# Shaping a minibinder against a Bacillaceae nucleotidyltransferase domain

The binder covers three parts of this nucleotidyltransferase domain-containing protein: the face of a helix near the N-terminus, the acidic stretch that follows, and a tyrosine-rich C-terminal tail. Nothing here has been tested at the bench, so all structures and effects on binding are computed predictions.

Target sequence: MYGLSQYSKGELTSIIMSHIDETLDDFDLDIKKIAIIGSRLYGNFHAESDLDIVIEYSGTEREDDVFHNLMEEPLYIDHIKVDFLPYWDLNGEGIGNRKHIVLFDDSYHYY

Starting binder, 83 residues: QVPFSPEEQRLFREMIQILQQDPPDYGRLVHIVRRLSEEVFAEMIRLIVEAFRRAGRISLVFILTIQFVIRAHRRHLRRKRRQ

A model of the two together, with the target as the first chain:
Amino acid sequence: MYGLSQYSKGELTSIIMSHIDETLDDFDLDIKKIAIIGSRLYGNFHAESDLDIVIEYSGTEREDDVFHNLMEEPLYIDHIKVDFLPYWDLNGEGIGNRKHIVLFDDSYHYY
Amino acid sequence: QVPFSPEEQRLFREMIQILQQDPPDYGRLVHIVRRLSEEVFAEMIRLIVEAFRRAGRISLVFILTIQFVIRAHRRHLRRKRRQ
């Protein structure tokens, strides 16, 4: 899926979610949304292209600190680097109007 | 072992349903576990793991999702105690 043929959607999602959750566990933040963006959502990406993941969060943690921690804990899936792009929600929407696939969304309430 | 309340029974069944989804609805799982006491959550996780083990349904997705909900509940308890 997305050029990562050995993984199902569920497996890919779980690997990404687990990595983010572990990497940011010590931060005082609330993840609001996680989404795949970028060239792998279009059928013409380069084989070496990174898998781009937006993380929208709230709280007091500086965007630069979140970014650096994610960079220090790299994730590779099928030898493809996963690029994490954290956006503090008070700076605006990280996903915006871009084509995306939602992996996690805390903004939907089932109550 | 203390029986679950009617609301806890509903949340328990919903957790089991979500754990069978592909992919699991992680956001909904977080909302469910934020409503559970430490003791009720621990008992629910024990029962879920045993049920999936007996059914032969322990997968990579299941393991990672269980780890995710355990961390989410731990964070919830830490934040609740600060308030």

Binder helix 4 runs along the target helix, from G10 to D21, and presents arginines to the surrounding acids. Binder helix 2 reaches target M17, F104 and the tail, D106 to Y111. Each variant carries substitutions in the binder and is compared with the incumbent, the best design so far.

## 1. D25->W and V61->Y

The modelled interface deteriorates sharply. Binder D25, in a loop, has no lasting target contact, while V61 on helix 4 rests against target G10, E11 and S14. Tyrosine may be too bulky there, but the variant yields no reliable binding arrangement to inspect.

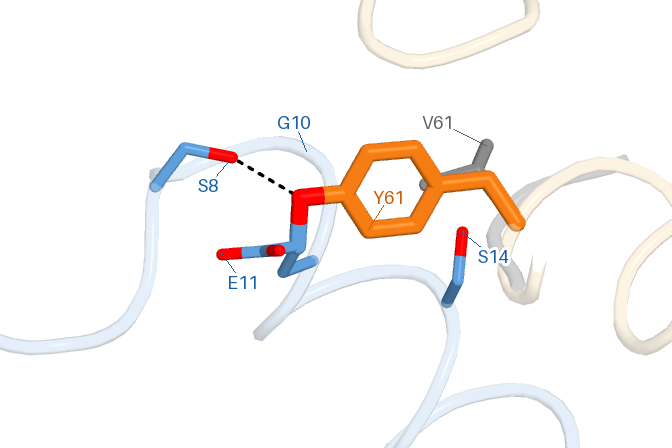
V61->Y beside target S8, G10, E11 and S14, with the old side chain gray, the new one orange and target residues blue. Each close-up shows one of several predicted models, with close polar atoms joined by dashes; a bond that most other predictions lack is treated as absent in the text.

## 2. Y26->Q, R28->H and R79->I

Predicted binding is much weaker. On helix 2, Y26 covers target T13, S14, M17 and F104, and R28 touches target Y110 and Y111. On helix 4, R79 forms a salt bridge with target D30. The model cannot place the variant with confidence, and the three changes cannot be disentangled.

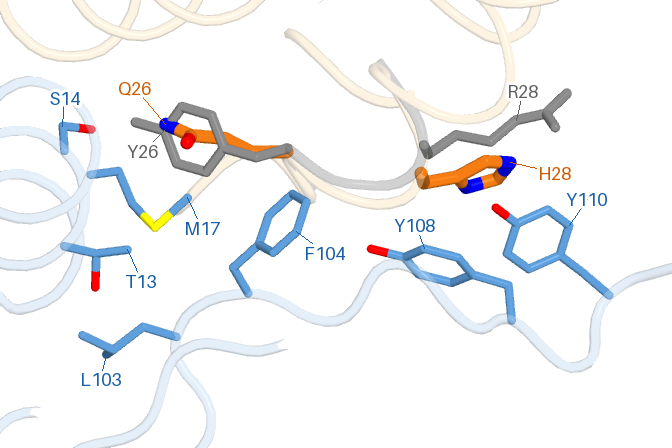
Y26->Q and R28->H with target T13, S14, M17, F104, Y108 and Y110.

## 3. E14->D and R28->I

Computed binding goes up greatly, making this the new incumbent. On helix 1, D14 hydrogen-bonds to target Y110, where E14 had no stable partner. I28 lies against target Y108 and Y110, whereas arginine met Y110 and Y111. Binder R10 and L11 also engage the tail. Isoleucine plausibly suits the aromatic rings, though the pair shares the credit.

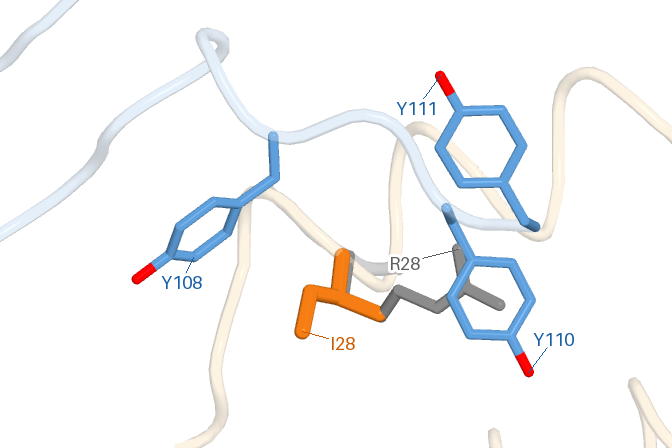
R28->I with target Y108, Y110 and Y111.

## 4. Q21->E and G27->N

This variant underperforms badly in silico. Binder loop position 21 makes no lasting contact in either form. On helix 2, G27 only grazes target F104 and D105, while asparagine presses against both and hydrogen-bonds to the D105 backbone. These added contacts do not explain the loss; crowding, or extra negative charge near an acidic target, might.

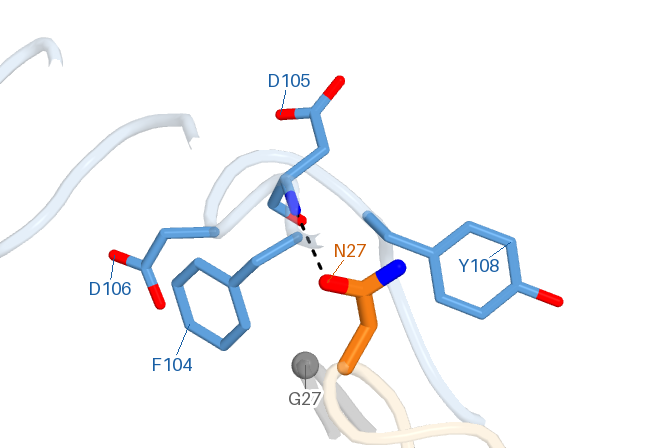
G27->N with target F104, D105, D106 and Y108.

## 5. H31->Q, R35->I and S59->N

The modelled interaction gets stronger, and all three substitutions are kept. On helix 2, Q31 retains histidine's hydrogen bond to the target D106 side chain and adds bonds to the Y108 and Y110 backbone. I35 trades arginine's bond to the target Y110 backbone for nonpolar contact with Y111. Loop position 59 stays out of contact.

Binder L11, D14 and I32 now meet target Y111 too, while R10 lets go. The gain may come from glutamine's amide holding the tail's backbone while aliphatic side chains surround its last ring.

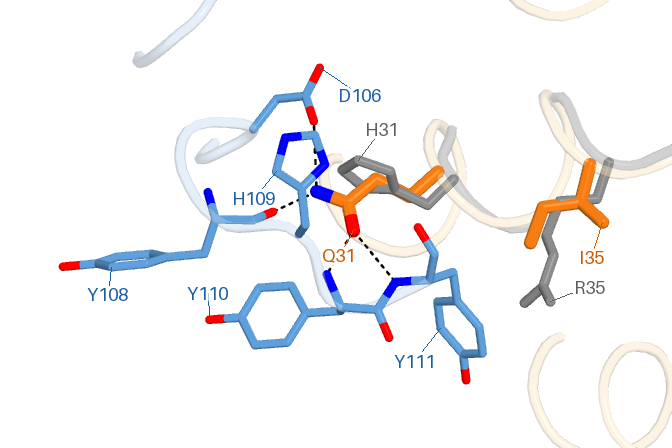
H31->Q and R35->I with target D106 and Y108 through Y111.

## 6. V49->T and R71->N

Predicted binding is stronger, so the incumbent takes on both. Position 49 on helix 3 has no persistent target contact before or after. On helix 4, R71 forms salt bridges with target D21 and E22, whereas asparagine offers a hydrogen bond to D21. The contacts leave the gain unexplained, but that particular positive charge appears dispensable.

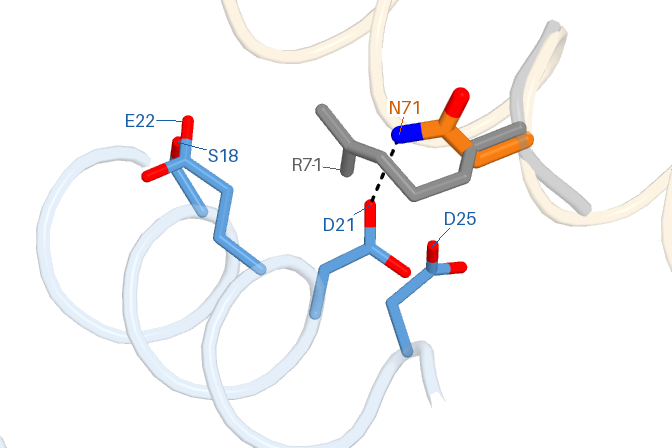
R71->N with target S18, D21, E22 and D25.

## 7. L11->A and V61->T

Computed binding goes down steeply. Alanine on helix 1 scarcely reaches target Y111, which leucine touched, and binder I28 loses that ring too. T61 keeps valine's contact with target G10 but swaps packing against E11 for a bond to its backbone. Together with variant 1, this hints that position 61 prefers a small nonpolar group, though neither variant isolates it.

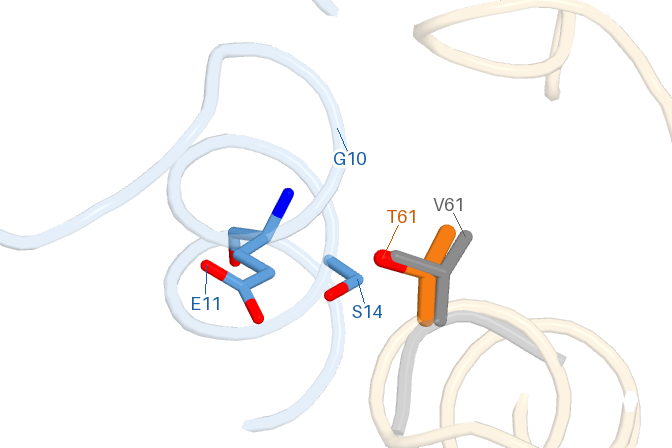
V61->T with target G10, E11 and S14.

## 8. L11->F and L60->Q

Predicted binding is essentially unchanged, and the incumbent stays. F11 gives up leucine's contact with target Y111, and Q60 on helix 4 gives up contact with target I15. Neither seems essential, which suggests that variant 7 suffers from more than position 11 losing the ring.

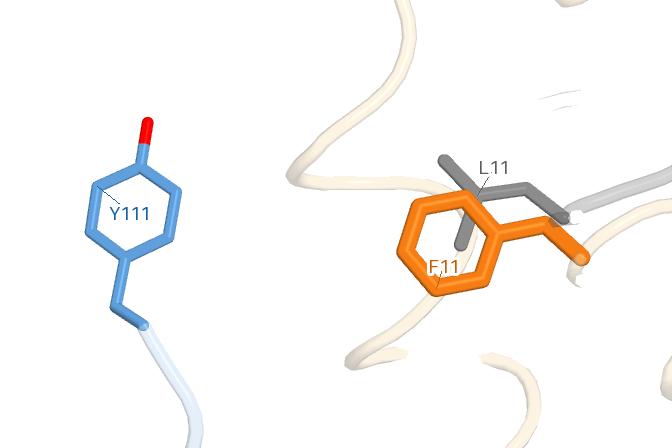
L11->F with target Y111.

## 9. P23->F and R75->L

The modelled interface deteriorates markedly. Binder P23, in the loop before helix 2, touches target K9 and T13; phenylalanine keeps only T13, and neighbouring D22 loses its bond to the target G10 backbone. On helix 4, leucine abolishes R75's salt bridges with target D21 and D25. Losing either proline's rigidity or the charge pairing could be responsible.

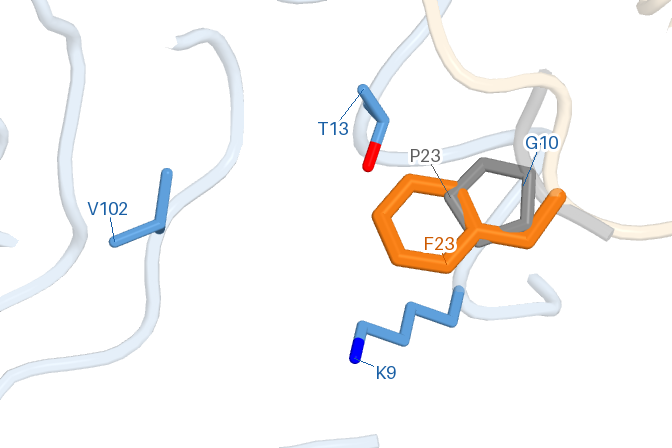
P23->F with target K9, G10, T13 and V102.

## 10. R34->V and L64->H

In silico, the variant underperforms by a wide margin. Valine on helix 2 removes R34's salt bridge with target D106, and binder Q31 loses its bond to the same aspartate. On helix 4, H64 keeps leucine's contacts with target S14, I15 and S18 and adds hydrogen bonds to S14. Those bonds may not repay the cost of burying a polar ring or releasing D106.

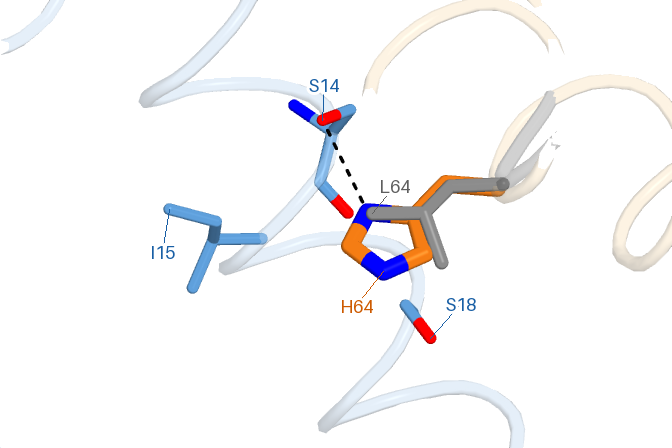
L64->H with target S14, I15 and S18.

## 11. V30->L and I35->V

The modelled interaction gets far weaker. On helix 2, L30 settles against target F104, which valine only brushed, but the shorter V35 no longer reaches target Y111. Binder L11 and D14 switch from target Y111 to Y110, suggesting that I35 helps position the tail.

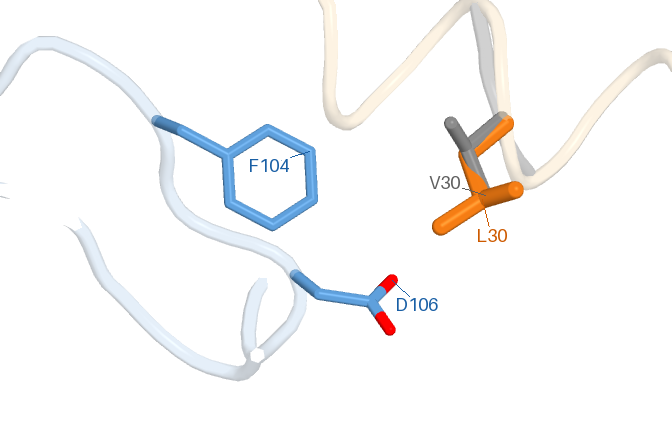
V30->L with target F104 and D106.

## 12. D14->E and Q31->H

Computed binding falls a long way with these two reversions. E14 loses the hydrogen bond to target Y111. Glutamine's bonds to the target D106 side chain and the Y108, Y110 and Y111 backbone give way to a histidine bond to the D106 backbone. Binder L11, I32 and I35 all lose target Y111, as though the polar contacts had held it in their nonpolar pocket.

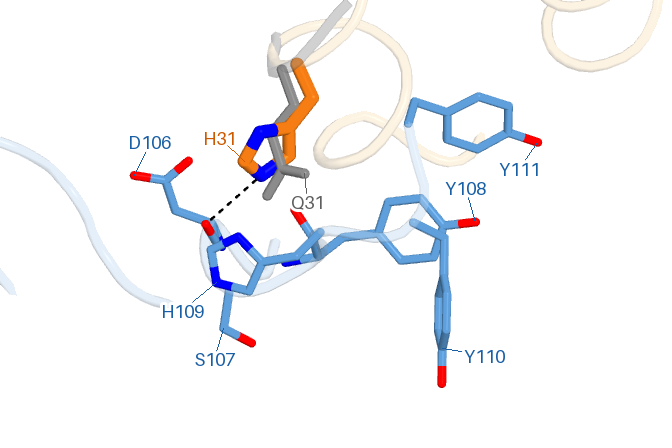
Q31->H with target D106 through Y111.

## 13. I32->V and Q67->A

The modelled interface holds about level, leaving the incumbent in place. V32 on helix 2 still meets target Y111, as isoleucine did, and A67 on helix 4 forfeits only a glancing contact with target S18. Both positions seem to tolerate trimming.

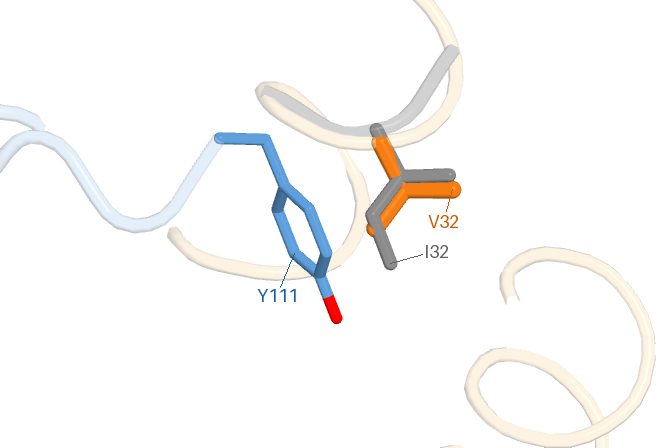
I32->V with target Y111.

## 14. D22->T and I35->M

Predicted binding is considerably weaker. Threonine in the binder loop loses aspartate's hydrogen bond to the target G10 backbone. M35 meets target Y110 in place of Y111, and binder L11 follows. As in variant 11, replacing I35 accompanies a rearranged tail, so isoleucine's shape may matter beyond its being nonpolar.

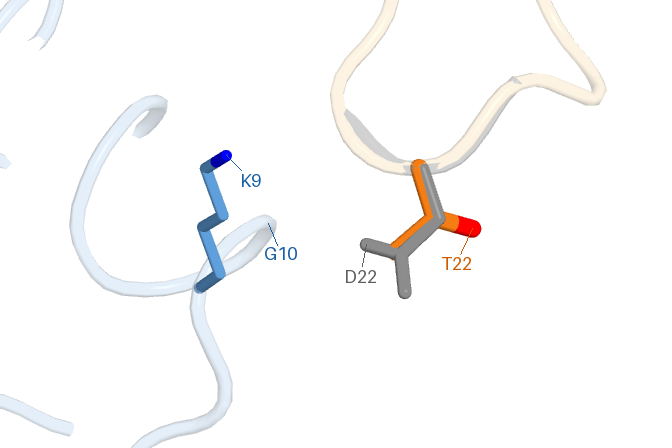
D22->T with target K9 and G10.

## 15. R34->N and R74->Y

The variant heavily underperforms the incumbent in silico. Salt bridges vanish between binder R34 and target D106, and between R74 on helix 4 and target D25; neither replacement finds a partner. As in variant 10, binder Q31 also releases D106, so R34 may hold that aspartate in position.

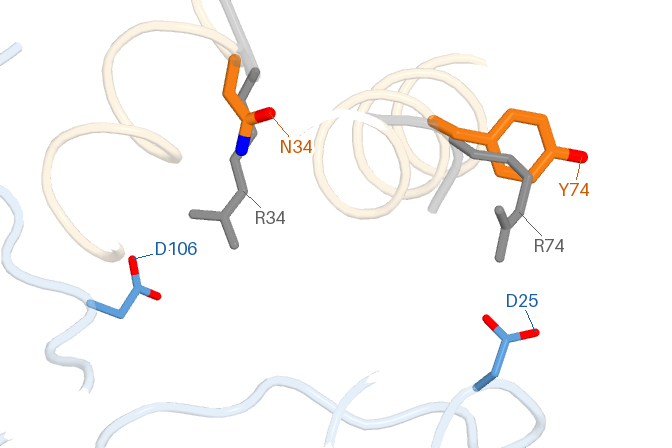
R34->N and R74->Y with target D25 and D106.

## 16. Y26->L and Q67->Y

The modelled interaction weakens greatly. L26 retains target M17 and F104 but loses tyrosine's reach to T13 and S14, and nearby binder D22 and P23 lose contacts too. Y67, like glutamine, only skims target S18. Consistent with variant 2, a broad ring at 26 probably helps span this patch.

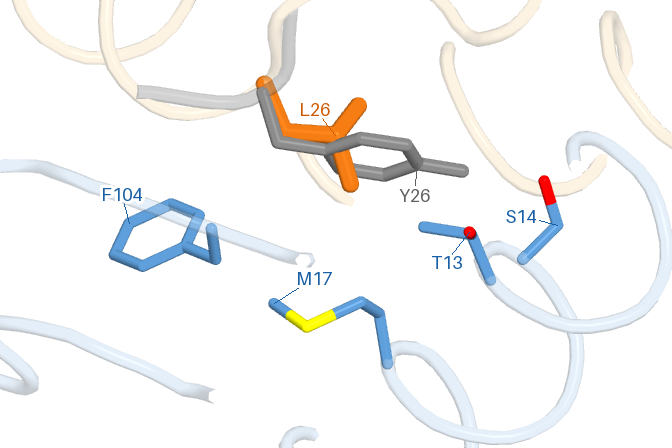
Y26->L with target T13, S14, M17 and F104.

## 17. P23->Q and Q31->H

Computed binding goes down substantially. Q23 touches target K9 and G10 but leaves T13, and binder D22 loses its G10 bond, as in variant 9. H31 bonds to the target D106 and Y108 backbone but lacks glutamine's bonds to Y110 and Y111. This echoes variant 12, although histidine again arrives with another substitution.

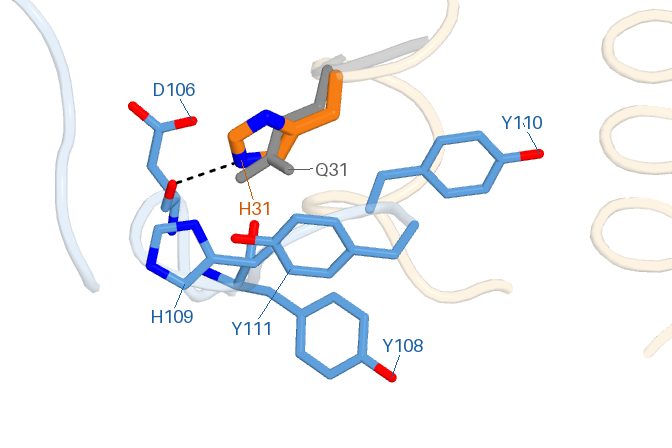
Q31->H with target D106 and Y108 through Y111.

## What this target wants from a binder

The best design is variant 6, with far stronger predicted binding than the start. It carries E14->D, R28->I, H31->Q, R35->I, V49->T, S59->N and R71->N.

Final binder: QVPFSPEEQRLFRDMIQILQQDPPDYGILVQIVRILSEEVFAEMIRLITEAFRRAGRINLVFILTIQFVINAHRRHLRRKRRQ

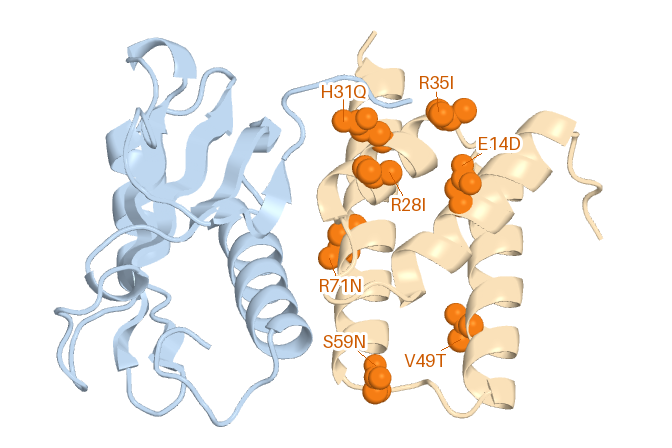
The final complex, with the target pale blue, the binder pale orange and side chains that differ from the start as orange spheres.

Since substitutions always come in groups, each preference is an inference. At the target's tail, the predictions favor aliphatic side chains around Y111, notably binder I28 and I35, with more latitude at 11 and 32. They also favor precise polar partners: binder D14 for target Y111, Q31 for the tail's backbone and R34 for target D106.

Along the target helix, they favor aromatic binder Y26 across M17 and F104, nonpolar V61 and L64 against the helix face, and the D22–P23 loop near G10. Binder F68, never varied, also covers target M17 and F104. At the acidic stretch, binder R74 and R75 supply positive charge for target D21 and D25, while neutral asparagine suffices at 71.

The predictions argue against histidine at binder position 31, reshaping I35, enlarging G27, putting bulk or polarity at 61, and removing the charges at 34, 74 or 75. An added hydrogen bond, in this model, is no guarantee of a better interface.